Mutating a minibinder against superoxide dismutase

The target is superoxide dismutase.

Target sequence: MAQVHEQKAAAGSQTKHTLPELPYDFGALEPYIDTQTMQIHHGKHHQAYVTNLNNALNKHPELLNKSLEDLLRGISSIPEDIRTAVRNHGGGHHNHSLFWTIMAPAGKGGGGEPTGALVDAIKRTFGDFAKFKEQLSAAATSQFGSGWAWLTVSNGKLEIAGRPNQDSSLMENKTPILGLDVWEHAYYLKYQNRRPDYATAWWNVVNWREVGRRYDAAK

Starting binder, 68 residues: DEVQELINSGFPPAEKQQLEFILSNKGSGEQFEWAVEQFAFTVRRHAASYSPEERARREAIIAALRAL

Predicted structure:
């Protein structure tokens, strides 16, 4: 009985971070993101960020009660002995948790164009949707090495930025609403050195309804 | 330490940042190993742009990281 109680508390109380389930099957993003990439990316890479985040936080158990966003927004207040681990693994966990939700199977929520208030924000900031796509794609292809291309909201304004490694926009109080993972683990099995082909393919699986929801919440 | 000295010895800022990220993941198991291999992939992707000295430096630090 005591062991069941402890496990339930850890699983249900934010005292331990967990790997979120994918909202679709591993093969659902074919042919744009291959099944094997999804299996490894979610089951190995994302899981490792979760495991290592928890290992770091176990050195300061009171922090296990903080949400992932609070940890990242408050990164400068994280104890110095684990701050880099929380930045790296917390960032990785947050980035990937968002990534799965802002994609969907092509033609079943994935692809197409934004709707709602996000449309006007894109037009105001970037001119039109095509120009926005060009700029985000350029950020993705020009990102040196491992990193992400982000669309963020800060003070109601949209911004595109590349970020290295797993650095979260939350550490600068900017709210990410759409991101493209350009770590080689995200695309190399299908695309090898052709990151631009991966970026082009990815537009077919963007879940604009979810991005719009995130925009509405962040604006 | 020896890897940090190599990092400090002559990489452009973007590569230095990536290498410091990798080293900070030492002890994280598969995540460290994947991070080392991601840098190796990046070096391979840009191989045509490196001088022989630049190539050798990057292969040396990759080897040093793999040994950790």
């Amino acid at each position: 009985m005591a062991q069941v109680h402890e496990q339930k508390a850890a699983a249900g109380s934010q005292t331990k971070h967990t790997l979120p389930e994918l909202p679709y099957d591993f093969g659902a993003l074919e042919p744009y993101i291959d099944t094997q990439t999804m299996q490894i990316h979610h089951g190995k890479h994302h899981q490792a960020y979760v495991t290592n985040l928890n290992n770091a936080l176990n050195k300061h158990p009171e922090l296990l009660n903080k949400s992932l966003e609070d940890l990242l927004r408050g990164i400068s207040s994280i104890p110095e002995d684990i701050r880099t681990a929380v930045r790296n693994h917390g960032g990785g966990h947050h980035n990937h948790s968002l990534f799965w939700t802002i994609m969907a199977p092509a033609g079943k929520g994935g692809g197409g164009e934004p709707t709602g208030a996000l449309v006007d924000a894109i037009k105001r900031t970037f001119g039109d949707f095509a120009k926005f796509k060009e700029q985000l794609s350029a950020a993705a292809t020009s990102q040196f090495g491992s990193g992400w291309a982000w669309l963020t909201v800060s003070n109601g304004k949209l911004e595109i930025a590349g970020r290295p490694n797993q650095d979260s926009s939350l550490m600068e109080n900017k709210t990410p609403i759409l991101g493209l993972d350009v770590w080689e683990h995200a695309y190399y099995l299908k695309y090898q050195n052709r990151r631009p082909d991966y970026a082009t393919a990815w537009w077919n699986v963007v879940n604009w309804r979810e991005v719009g929801r995130r925009y509405d919440a962040a604006k | 330490d020896e890897v940090q000295e190599l990092i400090n010895s002559g990489f452009p800022p973007a590569e230095k940042q990536q290498l410091e990220f990798i080293l900070s993941n030492k002890g994280s198991g598969e995540q460290f190993e994947w991070a080392v291999e991601q840098f190796a992939f990046t070096v391979r992707r840009h191989a045509a742009s490196y001088s022989p000295e630049e190539r050798a430096r990057r292969e040396a630090i990759i080897a040093a990281l793999r040994a950790l």

All structures and outcomes here are computational predictions, and none has been tested by experiment.

The first step makes H46→N in helix 3 of the binder, and predicted binding is essentially unchanged. The histidine only grazes target F144, and the asparagine finds no lasting partner. Binder T42 also loses its packing against target F144 and G145, apparently at little cost. The starting design remains the parent, the best design so far on which each step builds.

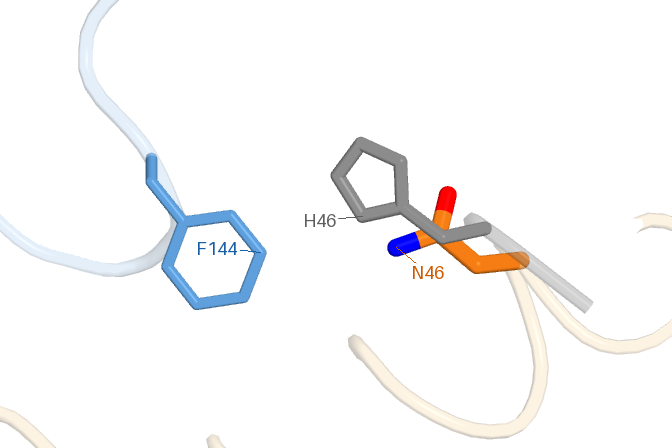
H46→N beside target F144, with the old side chain in gray, the new one in orange and the target in blue. In every panel, a dashed line is a polar contact in that particular model; a bond that most other predictions lack is treated as absent in the text.

Next comes F21→T in helix 2, which makes predicted binding much weaker. The parent's phenylalanine rests against target N88, N165 and W183, whereas the threonine variant cannot be placed reliably on the target. A small, branched side chain probably cannot fill the space that the ring occupies.

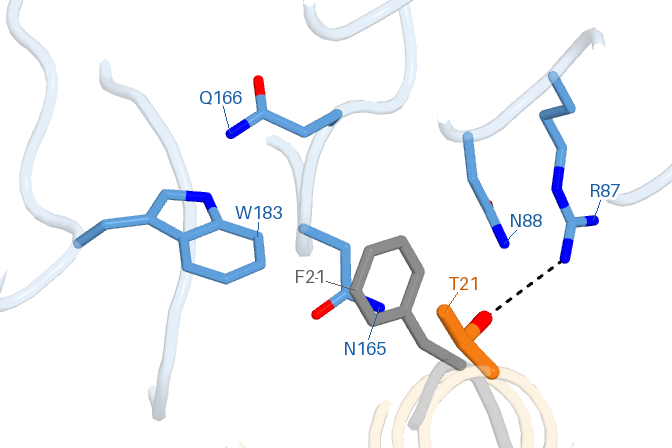
F21→T with target N88, N165 and W183.

Pairing F21→Y in helix 2 with T42→M in helix 3 leaves expected affinity about the same. Tyrosine keeps the ring's contacts with target N88, N165 and W183. Methionine still lies against target F144 but lacks the threonine's contact with G145. The mutations could each be neutral or could offset one another, and the pair is not kept.

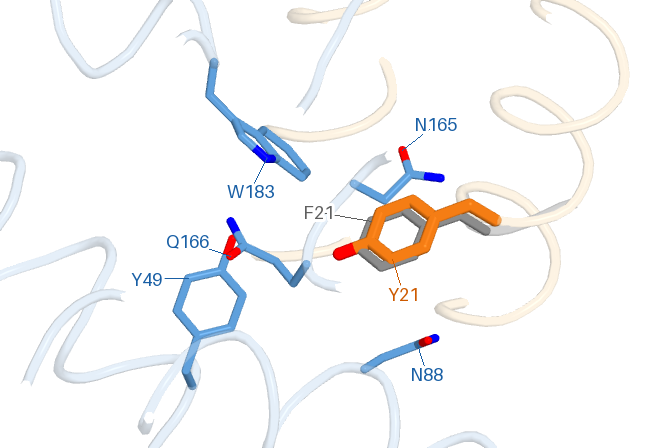
F21→Y among target Y49, N88, N165 and W183.

With Q18→T in helix 2 and Q31→L in helix 3, predicted binding is far weaker. In the parent, Q18 skims target F144, G145, S146 and N165, while Q31 both leans on and hydrogen bonds to target Y49. The variant has no dependable binding geometry. Leucine's side chain cannot make that hydrogen bond, which may matter, but this step does not separate the two mutations.

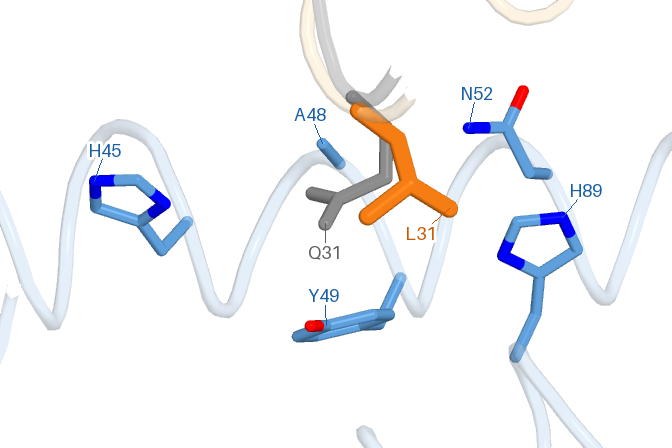
Q31→L, laid onto the parent's pose, near target Y49, N52 and H89.

R45→Q, in helix 3, is expected to reduce affinity. The arginine forms a salt bridge with target E184 and lies along N193, although it also comes close to the target's positive R195. With glutamine, the binder's placement becomes uncertain. Losing the attraction to E184 seems to outweigh any relief from repulsion by R195.

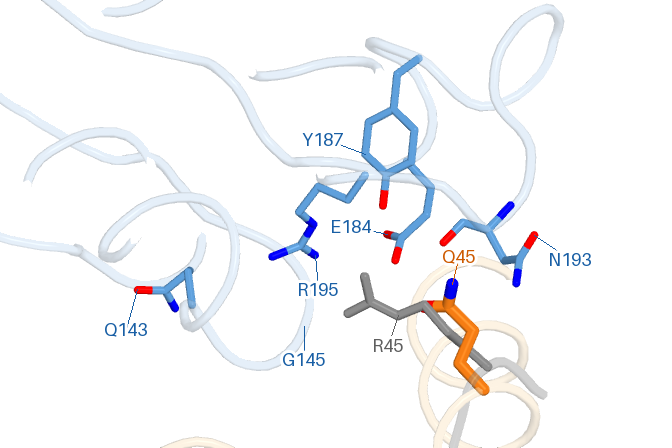
R45→Q with target E184, N193 and R195.

Two helix 3 mutations, T42→M and H46→F, together weaken predicted binding. The parent's T42 sits against target F144 and G145, with H46 at the fringe of F144. The variant yields no trustworthy arrangement from which to read new contacts. Adding hydrophobic bulk near an aromatic target residue is evidently not enough here, though neither mutation can be blamed alone.

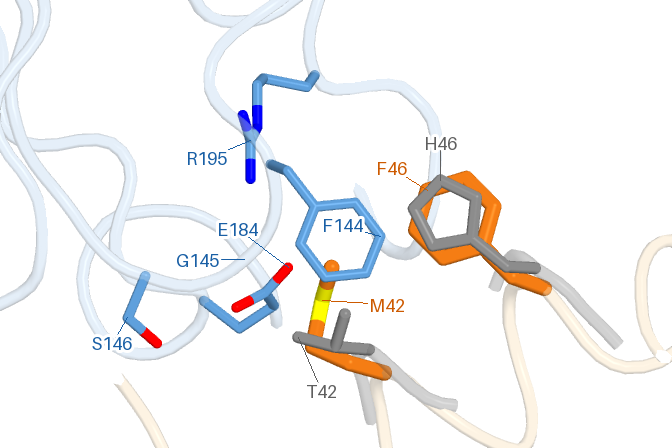
T42→M and H46→F near target F144, G145 and E184.

The following step combines A14→M and Q17→V in helix 2, and expected affinity drops sharply. In the parent, A14 touches target F144 and Q17 touches target P164, but the variant settles into no clear pose. Methionine may be too large for the alanine's space, or valine, which is shorter than glutamine and less suited to a helix, may fit poorly.

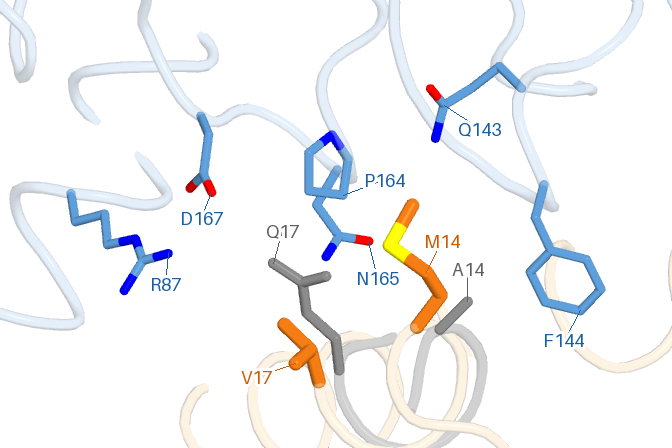
A14→M and Q17→V, laid onto the parent's pose, with target F144 and P164.

Q38→D in helix 3 makes predicted binding much stronger. The glutamine lies against target W183, E184 and H185 and hydrogen bonds to the backbone of E184 and H185. Aspartate keeps the packing with W183 and H185 and bonds to both the backbone and the side chain of H185. Its short carboxylate appears to suit this histidine well enough to offset the nearby negative charge of E184. Elsewhere, binder Q18 gains a hydrogen bond to target S146, and binder Q31 trades its bond to target Y49 for bonds to N52 and H89. This variant becomes the parent.

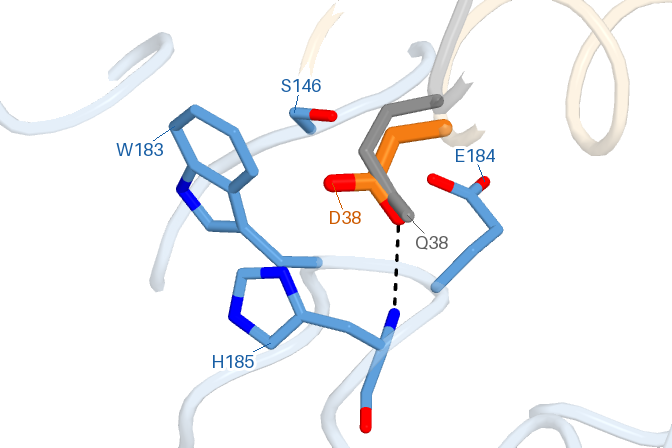
Q38→D with target W183, E184 and H185.

On this new parent, R45→Y in helix 3 is expected to reduce affinity greatly. Tyrosine still reaches target N193 but cannot replace the salt bridge to E184, and binder D38 loses its hydrogen bond to the backbone of target H185. As with glutamine, the result suggests that positive charge matters at position 45.

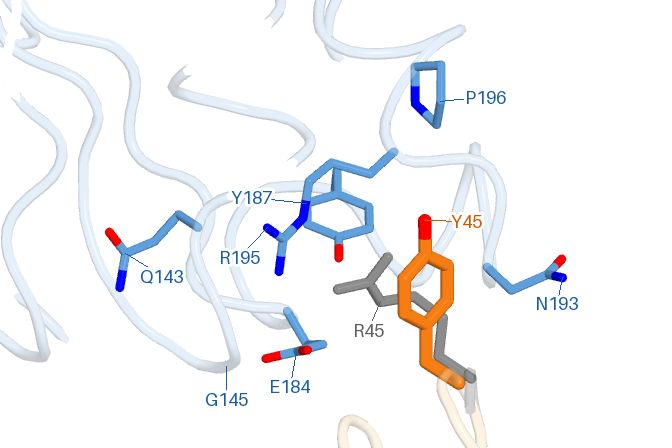
R45→Y among target E184, Y187, N193 and R195.

F21→Y is now made alone in helix 2, and predicted binding is stronger. Either ring meets target N88, N165 and W183, so the residue's own contacts do not explain the gain. Farther along the binder, N25 now packs against and hydrogen bonds to target N88, and the loop residue S28 bonds to target H89. Tyrosine may seat this stretch a little differently. The parent now carries Y21 and D38.

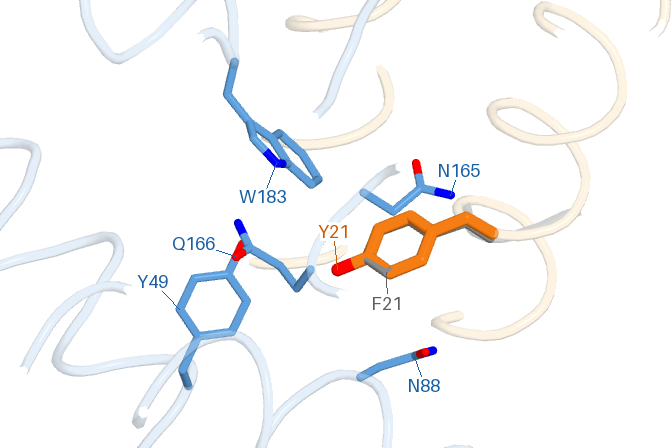
F21→Y with target N88, N165, Q166 and W183.

Predicted binding is much weaker after T42→Q in helix 3. In the current parent, the threonine nestles against target F144 and G145 and hydrogen bonds to E184. Glutamine keeps the F144 contact and bonds to the backbone of G145, but gives up E184. Its longer side chain probably puts the polar group out of position for the bond that the compact threonine makes.

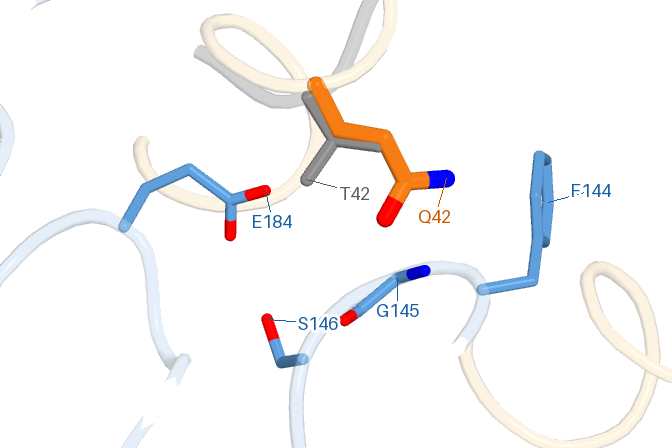
T42→Q beside target F144, G145 and E184.

D38→Q restores the starting residue in helix 3 and lowers expected affinity steeply. The aspartate's hydrogen bonds to target H185 disappear, and glutamine instead rests on W183 and E184, bonding to the backbone of E184. Binder T42 loses its own bond to E184, and new contacts from binder Q18 to target F144 and N165 do not make up the difference. The swap in both directions points to H185 as a valuable partner.

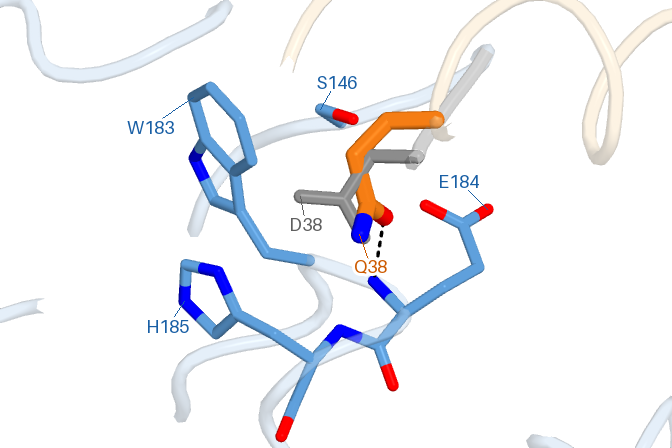
D38→Q with target W183, E184 and H185.

Another helix 3 mutation, R45→M, gives weaker predicted binding. Methionine preserves the contact with target N193, but not the arginine's salt bridge to E184 or the hydrogen bond it makes to Y187 in this parent. Binder D38 also loses its packing with target W183 and H185 and its bond to the H185 backbone. A long, flexible chain seems insufficient without the charged tip.

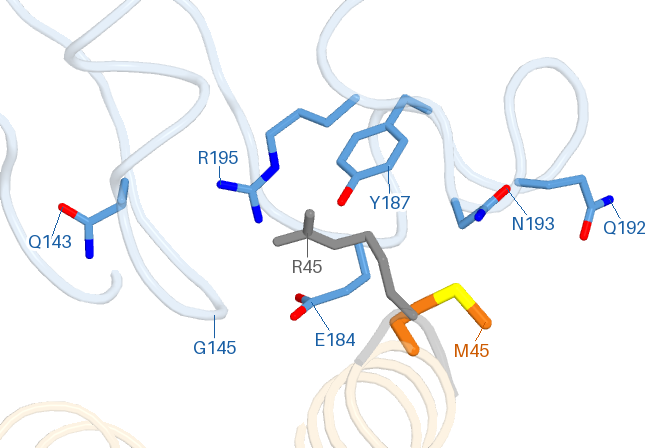
R45→M near target E184, Y187 and N193.

When L23→Y in helix 2 accompanies T42→Q in helix 3, predicted binding is far weaker. Neither leucine nor tyrosine at position 23 engages the target consistently. Q42 retains target F144 but loses G145 and the bond to E184, while binder H46 slips off F144. Since T42→Q alone causes a large drop on the same parent, it is the likely cause here.

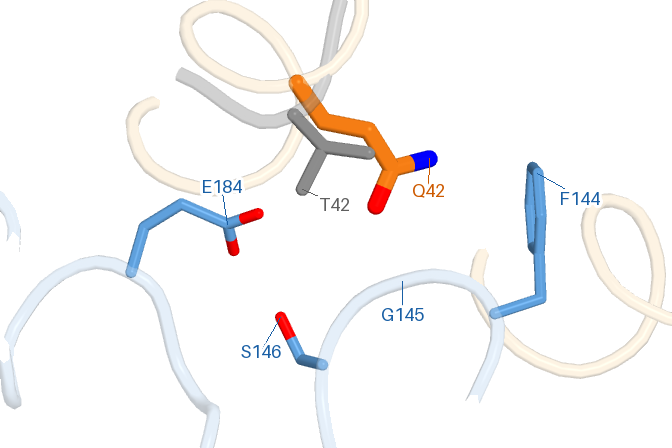
T42→Q with target F144, G145, S146 and E184.

Q18→T by itself, in helix 2, makes no appreciable difference to predicted binding. The parent's glutamine lies against target G145 and S146, while threonine only brushes F144, S146 and N165, so that packing seems to contribute little. This casts suspicion on Q31→L in the earlier pair, although the parent was different then. Q18 stays in the parent.

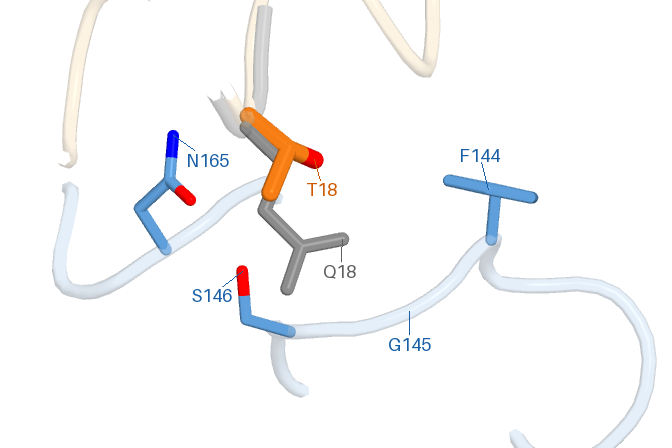
Q18→T beside target F144, G145, S146 and N165.

Together, Q18→E in helix 2 and A35→E in helix 3 are expected to enhance affinity. Where glutamine only packed, E18 hydrogen bonds to the backbone and side chain of target S146, a natural role for a carboxylate. E35 reaches target W183, which the alanine scarcely met. Binder R45 and H46 also gain bonds to the backbone of target F144, while binder T42 loses contact with G145. Either mutation or both could be responsible, and both pass into the new parent.

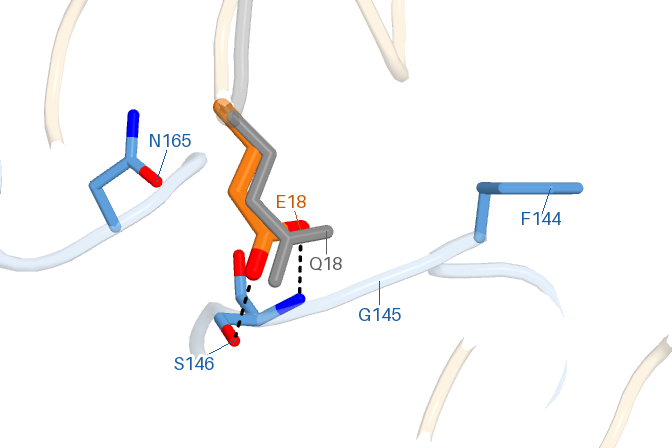
Q18→E with target G145, S146 and N165.

H46→Y in helix 3 weakens predicted binding. In this parent, the histidine rests on target F144 and hydrogen bonds to its backbone, whereas tyrosine keeps only the packing. Binder R45 loses its bonds to target Y187 and the F144 backbone, though binder T42 regains G145. A histidine ring nitrogen can probably donate a bond where the more distant tyrosine hydroxyl cannot.

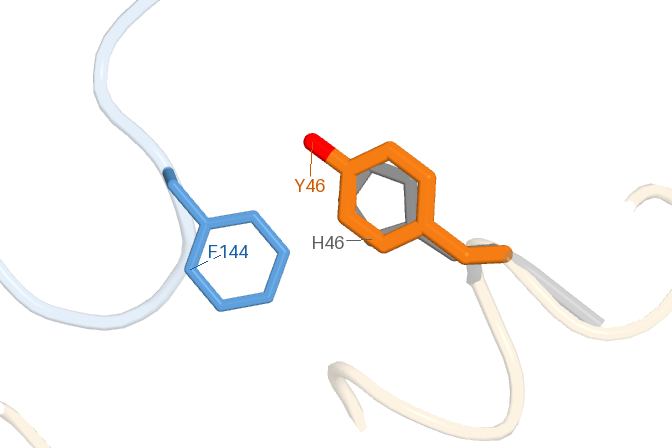
H46→Y beside target F144.

With Y21→V in helix 2, expected affinity falls a long way. The tyrosine spans target N88, N165 and W183, and the valine variant has no reliable placement. Valine is hydrophobic but shaped like threonine, which fared similarly, so this site seems to need the reach and flat face of a ring.

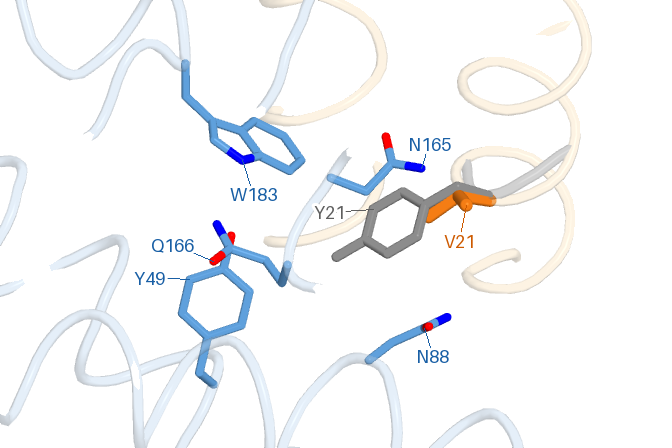
Y21→V, laid onto the parent's pose, with target N88, N165 and W183.

The best design overall carries Q18→E, F21→Y, A35→E and Q38→D. Its interface is modelled with confidence, and its predicted binding is much stronger than that of the start.

Final binder: DEVQELINSGFPPAEKQELEYILSNKGSGEQFEWEVEDFAFTVRRHAASYSPEERARREAIIAALRAL

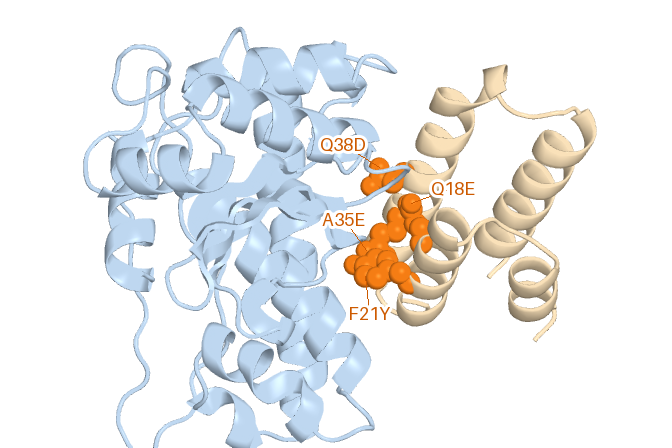
The final complex, with the target in pale blue, the binder in pale orange and side chains that differ from the start as orange spheres.

The predictions favor a binder whose helix 3 brings well-fitted polar groups to target E184 and H185. That means aspartate at position 38 to bond with H185, compact threonine at 42 between F144 and E184, and arginine at 45 for the salt bridge to E184. In the final setting, histidine at 46 is preferred to tyrosine beside target F144. On helix 2, they favor an aromatic ring at 21, preferably tyrosine, against target N88, N165 and W183. Glutamates at 18 and 35, facing target S146 and W183, are supported as a pair. Binder A14, Q17 and Q31 are sensible to keep, though each was changed only alongside another residue.

The predictions disfavor small, branched residues at binder position 21, the longer glutamine at 38 or 42, and uncharged replacements at 45. Extra hydrophobic bulk around target F144 brings no predicted gain in any variant tried, so the better guide here is to match each side chain's length and hydrogen bonding to its partner.